# Sequence changes in an antibody Fv modelled against an AraC-family regulator

The starting design is an antibody Fv that sits against helices and loops of an AraC-family transcriptional regulator from Desulfosporosinus sp. I2. All structures and binding effects described here are inferred by computation, not measured.

Target sequence: MSKYSLIRQFENSLGLSPHQYIINLRVNYAKNLLKGNKSISEIAVESAFYDQSHFIKCFKEYTGVTPKKYKN

Starting design: VH: QVQLQQSRAELARPGASVKMSCKASGYTFTDYFMQWVKQRPGQALEWIGYILPKKGITKNNQKFKDKATLTADKSSSTAYMQLSSLTSDDSAVYYCARVDAYHDYWGQGTTLTVSS VL: DIVLTQSPAILSVTPGDSVSLSCRASQSISSYLHWYQQRSHESPRLLITYAGSPLSGIPSRFSGNGSGTDFTLNINSVETEDFGMYFCQQTFVLPATFGGGTKLEIK

Modelled complex:
Amino acid sequence: MSKYSLIRQFENSLGLSPHQYIINLRVNYAKNLLKGNKSISEIAVESAFYDQSHFIKCFKEYTGVTPKKYKN
Amino acid sequence: QVQLQQSRAELARPGASVKMSCKASGYTFTDYFMQWVKQRPGQALEWIGYILPKKGITKNNQKFKDKATLTADKSSSTAYMQLSSLTSDDSAVYYCARVDAYHDYWGQGTTLTVSS
Amino acid sequence: DIVLTQSPAILSVTPGDSVSLSCRASQSISSYLHWYQQRSHESPRLLITYAGSPLSGIPSRFSGNGSGTDFTLNINSVETEDFGMYFCQQTFVLPATFGGGTKLEIK
Repeated sequence: MSKYSLIRQFENSLGLSPHQYIINLRVNYAKNLLKGNKSISEIAVESAFYDQSHFIKCFKEYTGVTPKKYKN
Repeated sequence: QVQLQQSRAELARPGASVKMSCKASGYTFTDYFMQWVKQRPGQALEWIGYILPKKGITKNNQKFKDKATLTADKSSSTAYMQLSSLTSDDSAVYYCARVDAYHDYWGQGTTLTVSS
Repeated sequence: DIVLTQSPAILSVTPGDSVSLSCRASQSISSYLHWYQQRSHESPRLLITYAGSPLSGIPSRFSGNGSGTDFTLNINSVETEDFGMYFCQQTFVLPATFGGGTKLEIK
């Protein structure tokens, strides 16, 4: 199965664009980093967000809670 | 009062390198991302990348991966961008900026002219 | 990379006219779309964040709307200081690309 065929199936099943899918992966990666000692700003960079505010907003939209609340 | 003061205009030859600076004042330099943006004359803005000065962590637009190197000196509250292997396509105004949901702060721009 | 297409490229108006500037994304960017103004020989100035949230001090004649792929900047009753370039930027995924711009010029 080609990469493009899998992406089309994913989009059709979940209603996500390829970029939204990448954001979901980055939020999930950030969840793992939140278990450690890194600051919120460091996690934003390592998860490839534009800045800390964007990370917080996107994380909350995806998970329903802020990164700070999730960490606690 | 937040200010971003950029270094003066540069004139360079093809193949050279230049390093321009952005000195921050009026806020805690290490706590905020510093963005860098390119604008060729009469053209759109291009996002180059950013640095988080606290740890020196960067993200670059892949287009600029081998062109631009972002660094910061925490002791002087100064961000730097080095452009290497210059060509005429690098002739542009370069801005540093700190942007968030409530405020945007921009340097005045540094003009680079690359000519033989 | 996400492509932002701004239209029209040039918009010629008389002060007092009301106008709408369009920004269309090649893929959904939710509401992660921001509007900048740039007057001749000046640094960019952020007007609207997250599609519809003006920064403090931005005149009320500026408003934004949209979500997903289609976004609009509205200027109700253009004033002489409003002429210049307008750029949209997305910050949903890196690289944080800009649109090509719309020039707002006096008719």

Antibody residues are marked HC (heavy chain) or LC (light chain) and numbered sequentially along each chain. Residues without a prefix belong to the target.

The heavy chain covers the helix bearing Ser41, Glu42 and Val45, while the light chain meets His19, Ile23 and the helix bearing His54 and Lys57. Between them, target Tyr50 projects from a loop and is surrounded by residues of both chains. Each mutant is compared with the parent sequence, meaning the best design up to that point.

## HC Leu52Pro/LC Phe92Tyr

The HC Leu52Pro/LC Phe92Tyr mutant is predicted to be less able to bind the target. In the parent, HC Leu52 in CDR-H2 rests on Ser41, Glu42 and Val45, and LC Phe92 in CDR-L3 lies against His19 and Ile23. The mutant cannot be placed reliably. Proline may distort its loop, or the added hydroxyl may fit poorly, but the effects cannot be separated.

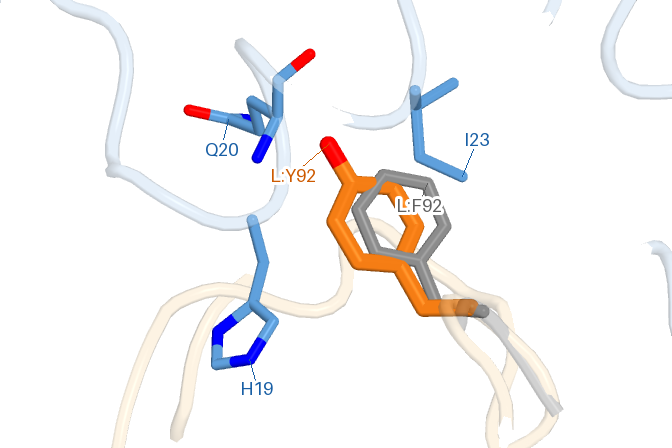
LC Phe92Tyr is overlaid on the parent pose near His19 and Ile23, with the old side chain gray, the new one orange and target residues blue. Here and below, any dashes link polar atoms that lie close in one sampled model; only those that persist from model to model count as bonds in the text.

## HC Phe33Glu/HC Asp100Ser

Weaker binding is computed for HC Phe33Glu/HC Asp100Ser, which has no dependable pose. HC Phe33 in CDR-H1 spans Ser41, Val45, Tyr50 and Asp51, whereas HC Asp100 in CDR-H3 only grazes Ser53. Replacing a ring with a carboxylate beside Asp51 is a plausible cause, although it is not tested alone.

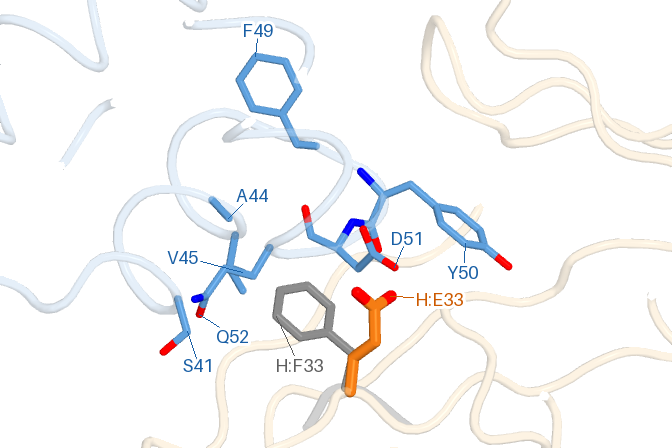
HC Phe33Glu is overlaid on the parent pose near Val45, Tyr50 and Asp51.

## HC Ile57Leu

There is reason to expect that HC Ile57Leu makes binding much stronger. Isoleucine at this CDR-H2 position contacts Val45; leucine keeps that contact and also reaches Glu42. The residues are equal in size, so leucine's more distant branch point probably fits the helix surface better. The change is carried forward.

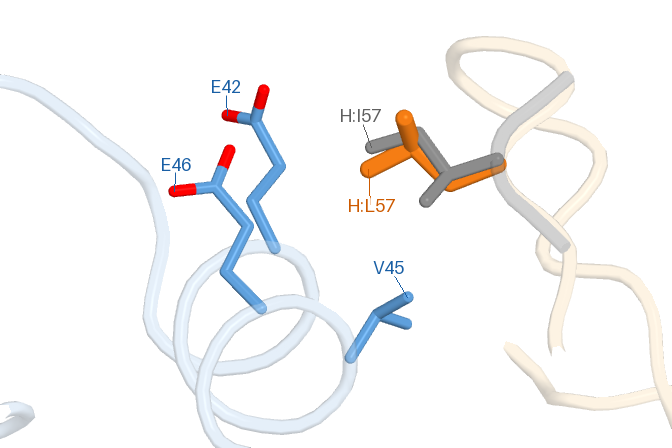
HC Ile57Leu is shown beside Glu42, Val45 and Glu46.

## LC Tyr32Glu

LC Tyr32Glu lowers predicted affinity. The CDR-L1 tyrosine lies across His54, Lys57 and Cys58 and hydrogen-bonds to Glu61 and the Cys58 backbone. Glutamate contacts only His54, forming a hydrogen bond, while LC His34 and LC Thr91 lose theirs to that residue. New contacts from HC Phe33 to Ala44 and from the HC Ala101 backbone to Ser53 apparently do not compensate.

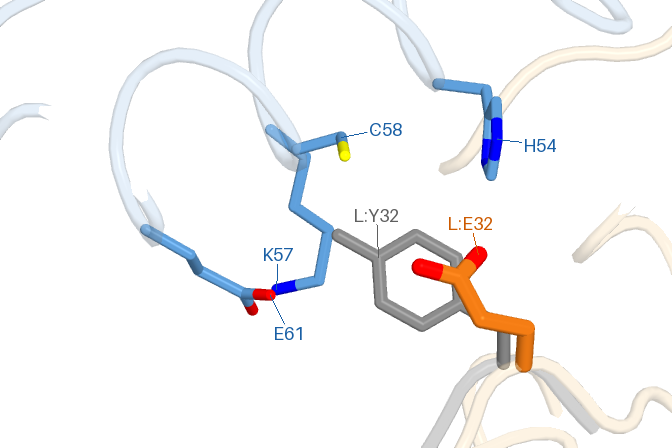
LC Tyr32Glu is shown with His54, Lys57, Cys58 and Glu61.

## LC Leu94Pro

LC Leu94Pro gives a far worse predicted binder, with no reliable pose. The CDR-L3 leucine normally lies against Ala48 and target Tyr50. Proline is shorter and restricts the backbone, so it may both remove this packing and reshape the loop.

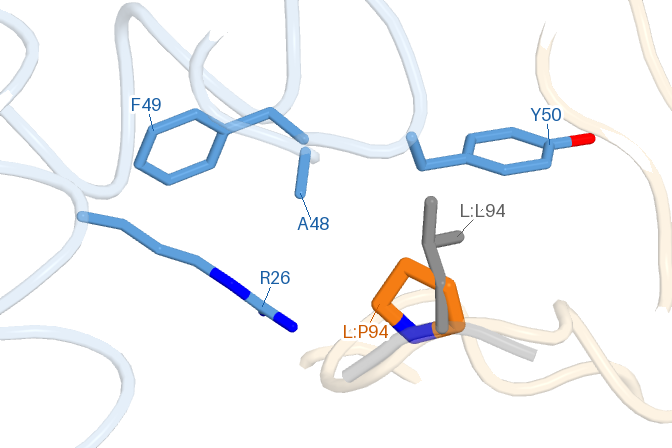
LC Leu94Pro is shown near Ala48, Phe49 and target Tyr50.

## LC Ser28Gly

For LC Ser28Gly, predicted binding is about unchanged relative to the parent sequence. This CDR-L1 serine has no consistent target contact, and glycine only brushes His19, so there seems little to lose or gain. Serine is retained.

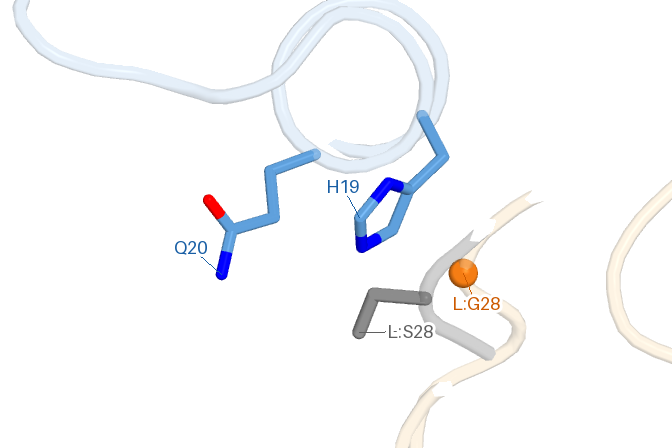
LC Ser28Gly is shown near His19 and Gln20.

## HC Leu52Ile/LC Phe92Ile

The HC Leu52Ile/LC Phe92Ile mutant is expected to be far less able to bind, and its placement is uncertain. Both positions stay hydrophobic, which suggests that shape matters against Val45, against His19 and Ile23, or at both sites. Neither change can be singled out.

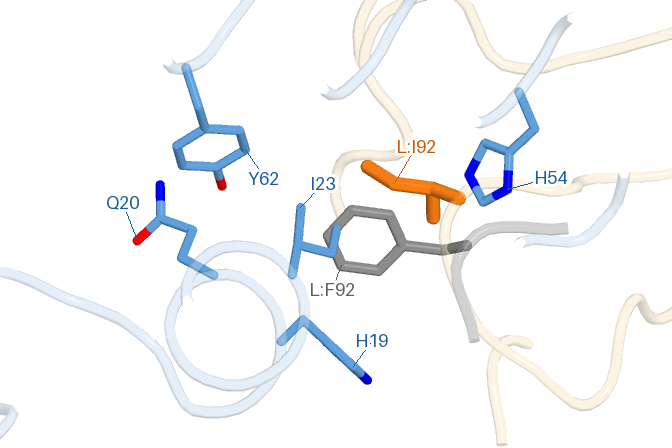
LC Phe92Ile is shown with His19, Ile23 and His54.

## LC Ala96Tyr

Much weaker binding is computed for LC Ala96Tyr. The small CDR-L3 alanine sits directly against target Tyr50, and the mutant yields no trustworthy pose. A large ring here probably crowds the space that the target's tyrosine occupies.

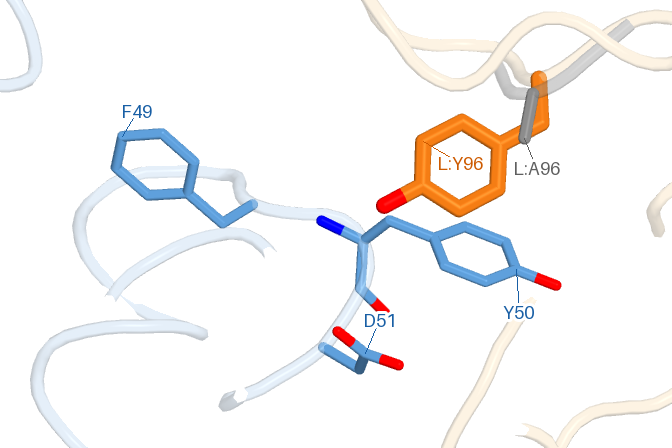
LC Ala96Tyr is overlaid on the parent pose beside Phe49, target Tyr50 and Asp51.

## LC Tyr32Leu

LC Tyr32Leu is expected to make binding much weaker, and no convincing pose emerges. Leucine cannot reproduce the tyrosine's hydrogen bonds to Cys58 and Glu61, or the one glutamate makes to His54. Its larger penalty suggests that this position benefits from a polar group.

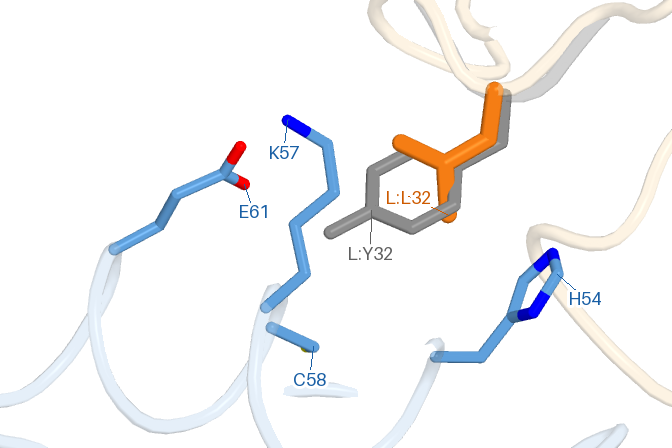
LC Tyr32Leu is overlaid on the parent pose near His54, Lys57, Cys58 and Glu61.

## LC Ser28Asp/LC Ser30Gly

LC Ser28Asp/LC Ser30Gly improves predicted affinity. Neither serine engages the target consistently. LC Asp28 now rests against Pro18 and His19 and hydrogen-bonds to the side chain and backbone of His19, which LC Gly30 touches lightly. LC Tyr32 gains contact with Ile23, and LC Phe92 with Ile22. CDR-L1 appears to settle closer to this helix, perhaps helped by glycine's flexibility. Both changes are carried forward, their individual contributions unresolved.

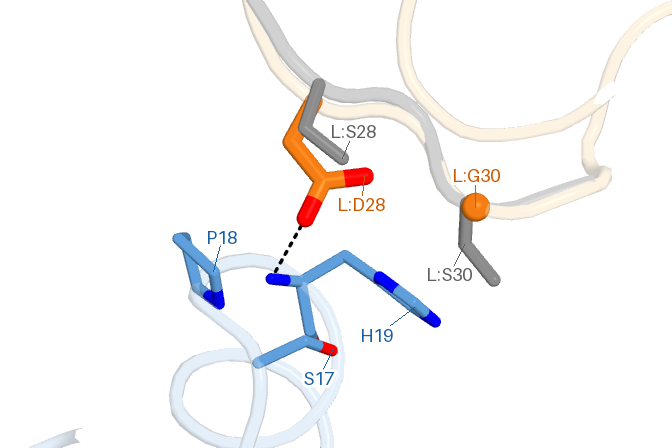
LC Ser28Asp/LC Ser30Gly is shown near Ser17, Pro18 and His19, with the earlier binder overlaid on the new pose.

## LC Tyr32Glu on the new parent

LC Tyr32Glu now gives essentially no change in predicted binding. In this parent, the tyrosine contacts Ile23 and His54 and no longer bonds to Cys58 or Glu61, which may be why it is easier to replace. Glutamate forms a hydrogen bond to His19, while LC Asp28 loses one there and LC Thr91 releases His54. The change is not kept.

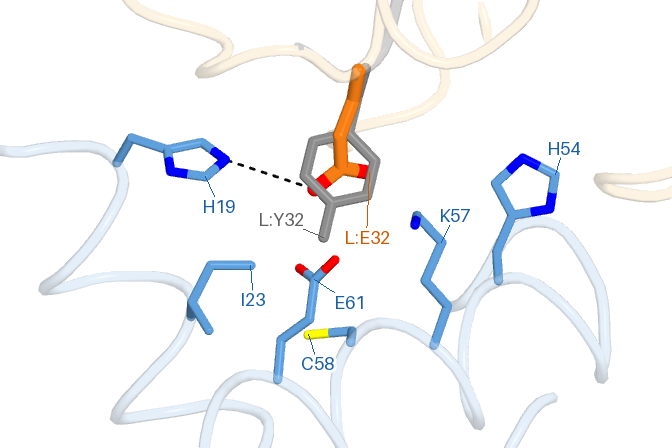
LC Tyr32Glu is shown with His19, Ile23 and His54.

## HC Thr58Phe/LC Tyr32Glu/LC Thr91Ile

For HC Thr58Phe/LC Tyr32Glu/LC Thr91Ile, predicted binding improves on the parent sequence. LC Glu32 hydrogen-bonds to both His19 and His54. LC Ile91 in CDR-L3 gives up threonine's hydrogen bond to His54 but still presses against it and target Tyr50. HC Phe58 in CDR-H2, like the threonine, scarcely reaches Val45.

Elsewhere, HC Phe33 gains contact with Ala44, and LC Gln89 with target Tyr50, which HC Trp47 no longer touches. LC Asp28 and LC Tyr50 lose hydrogen bonds to His19 and His54, respectively. Because glutamate alone is neutral on this parent, the gain appears to need at least one accompanying change. All three are carried forward.

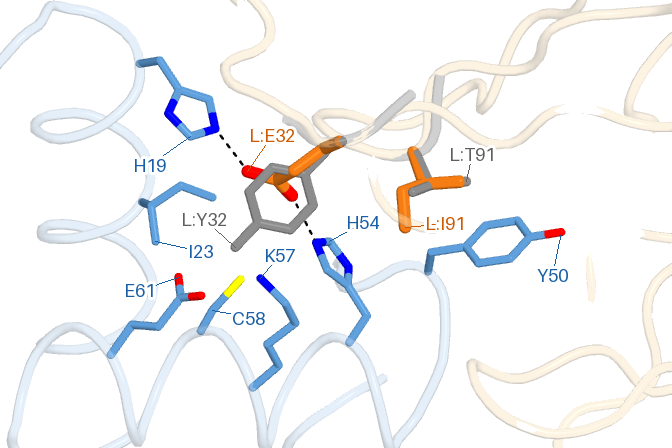
LC Tyr32Glu/LC Thr91Ile is shown with His19, target Tyr50 and His54.

## HC Phe33Tyr/LC Ala96Phe

The HC Phe33Tyr/LC Ala96Phe mutant is predicted to bind less well. HC Tyr33 adds a hydrogen bond to the Val45 backbone but loses Ala44, and LC Phe96 still contacts target Tyr50. HC Gln35 trades its bond to that tyrosine's backbone for one to its side chain, which LC Tyr36 also bonds. LC Glu32 gains packing on His54, but HC Lys59 releases Ala48 and HC Ala101 releases Ser53. Added bulk may displace the target's loop, consistent with LC Ala96Tyr, though either change could contribute.

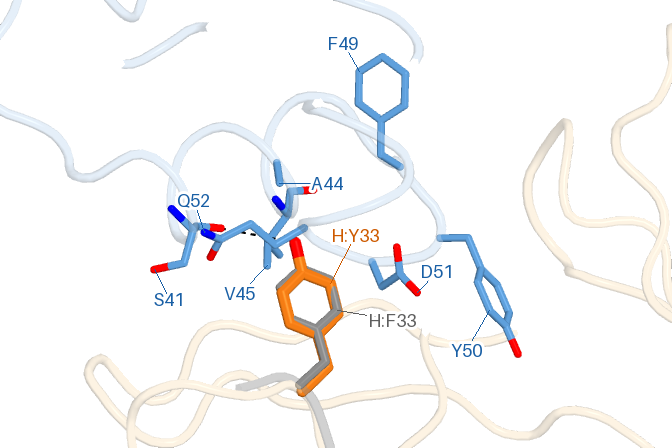
HC Phe33Tyr is shown near Ala44, Val45, target Tyr50 and Asp51.

## HC Asp100Lys/LC Ile91Thr

Much weaker binding is computed for HC Asp100Lys/LC Ile91Thr. Lysine, like aspartate, only skims Asp51 and Ser53. LC Thr91 keeps contact with target Tyr50 but not His54. LC Tyr50 also loses His54, and HC Trp47 replaces LC Gln89 against target Tyr50. Looser packing around His54 may explain the drop, but the charge reversal cannot be excluded.

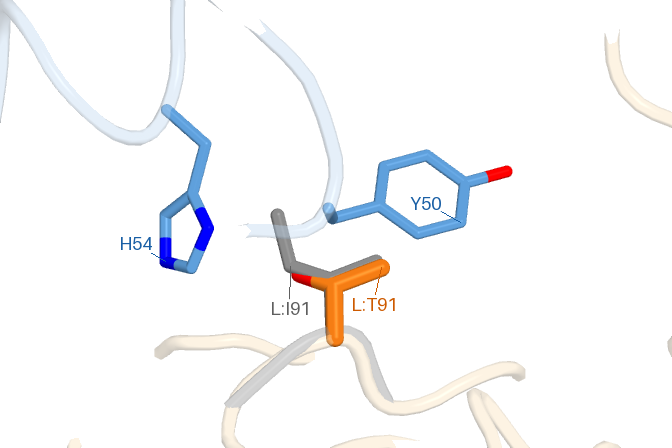
LC Ile91Thr is shown beside target Tyr50 and His54.

## HC Ala101Ser

HC Ala101Ser is expected to make binding neither stronger nor weaker. This CDR-H3 residue keeps its backbone hydrogen bond to Ser53 and adds one through its hydroxyl, while LC Asp28 gains a bond to the His19 backbone. The new bonds may merely replace ones to water. Alanine stays.

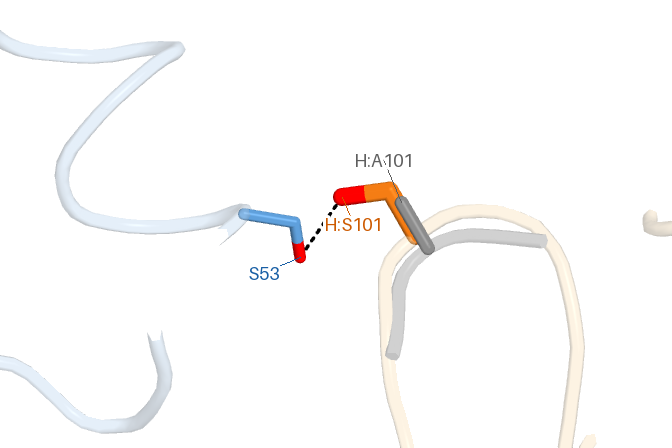
HC Ala101Ser is shown next to Ser53.

## HC Val99Phe/LC Tyr50Lys

HC Val99Phe/LC Tyr50Lys weakens predicted affinity. Either residue at HC position 99 in CDR-H3 makes only marginal contact with target Tyr50 and Asp51. In CDR-L2, LC Tyr50 lies on His54 and Lys57, whereas lysine just grazes Cys58 and Glu61. HC Trp47 regains target Tyr50, but HC Ala101 loses its bond to Ser53. Losing the ring and adding positive charge near Lys57 may be responsible, though this change is not isolated.

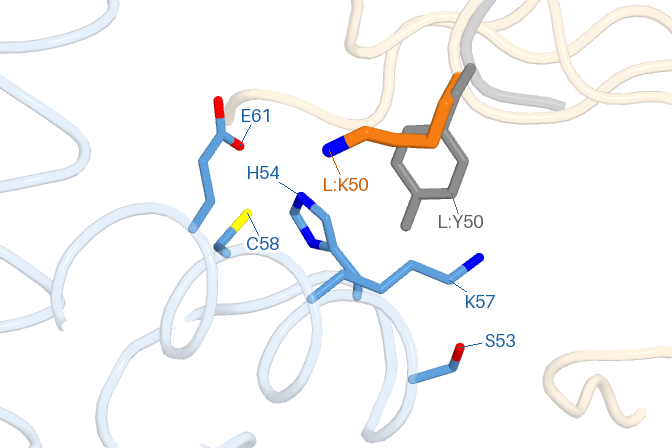
LC Tyr50Lys is shown with His54, Lys57, Cys58 and Glu61.

## HC Lys54Glu/HC Lys55Asn/LC Pro54Arg

HC Lys54Glu/HC Lys55Asn/LC Pro54Arg gives about the same predicted binding. In CDR-H2, HC Glu54 turns a faint contact with Ser39 into a hydrogen bond, while HC Asn55 largely gives up the lysine's packing on Glu42. LC position 54 in CDR-L2 stays clear of the target. The effects may be small or may cancel, and none of the changes is kept.

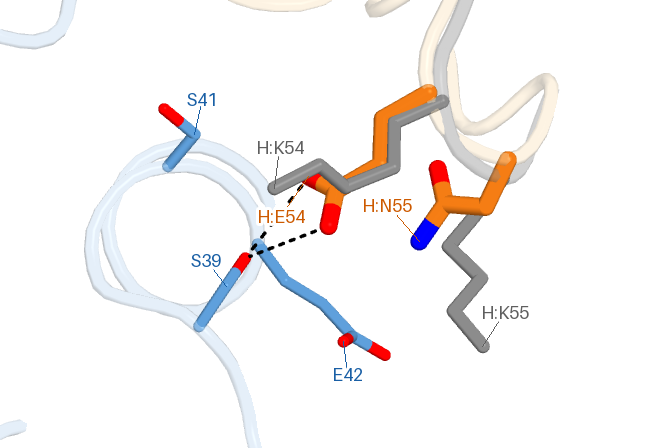
HC Lys54Glu/HC Lys55Asn is shown near Ser39, Ser41 and Glu42.

## LC Asp28Ser

For LC Asp28Ser, predicted binding is about level with the parent sequence. The aspartate by now only brushes Ser17, Pro18 and His19, and serine brushes His19 alone; elsewhere, HC Lys55 gains a salt bridge to Glu42. With LC Glu32 bonding His19, the aspartate appears dispensable, but the parent is retained.

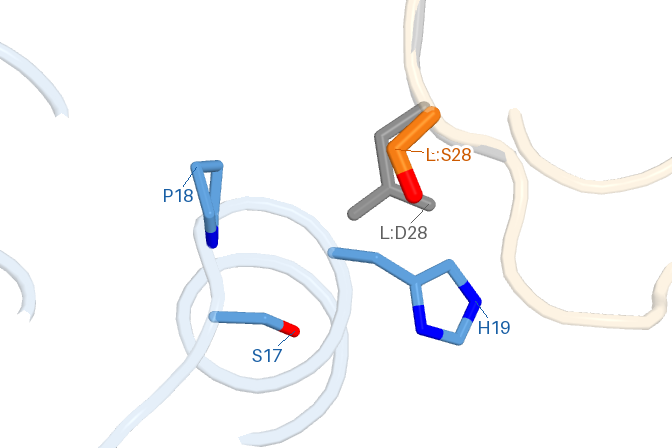
LC Asp28Ser is shown near Ser17, Pro18 and His19.

## Final design

The best design is HC Ile57Leu/HC Thr58Phe/LC Ser28Asp/LC Ser30Gly/LC Tyr32Glu/LC Thr91Ile. It is predicted to bind far better than the starting design, and its interface is modelled with confidence.

Final sequence: VH: QVQLQQSRAELARPGASVKMSCKASGYTFTDYFMQWVKQRPGQALEWIGYILPKKGLFKNNQKFKDKATLTADKSSSTAYMQLSSLTSDDSAVYYCARVDAYHDYWGQGTTLTVSS VL: DIVLTQSPAILSVTPGDSVSLSCRASQDIGSELHWYQQRSHESPRLLITYAGSPLSGIPSRFSGNGSGTDFTLNINSVETEDFGMYFCQQIFVLPATFGGGTKLEIK

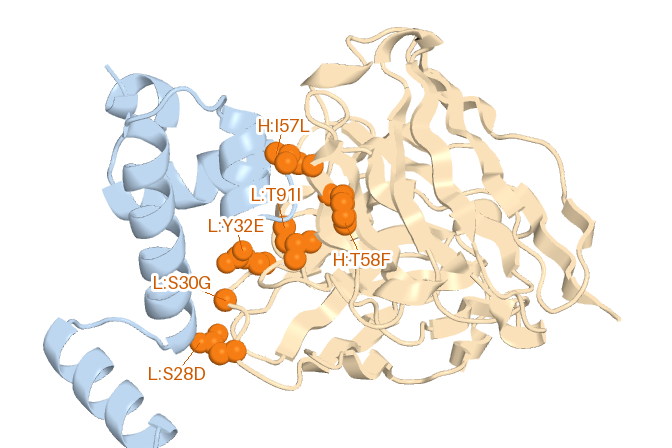
The final complex is shown with the target pale blue, the binder pale orange and the side chains that differ from the start as orange spheres.

## What the target wants from a binder

The predictions favor a close-fitting enclosure for target Tyr50, with nonpolar LC Ile91 and LC Leu94, a small LC Ala96, and hydrogen bonds from HC Gln35 and LC Gln89. Along the Val45 helix they favor hydrophobic side chains of suitable shape: HC Phe33, HC Tyr50, HC Leu52 and especially HC Leu57, the only change shown to raise predicted affinity on its own.

On the light-chain side, the favored design keeps rings at LC Phe92, against His19, Ile22 and Ile23, and at LC Tyr50, against His54 and Lys57. LC position 32 appears to need a side chain that can hydrogen-bond. Tyrosine suits the original loop, while glutamate bridges His19 and His54 once the accompanying changes are present.

The predictions argue against proline at LC position 94, a large ring at LC position 96 and leucine at LC position 32. Charges at HC position 33 or LC position 50, and substitutions at HC Leu52 or LC Phe92, are also suspect, though tested only in pairs. Extra hydrogen bonds at the rim, to Ser39 or Ser53, bring no evident predicted gain.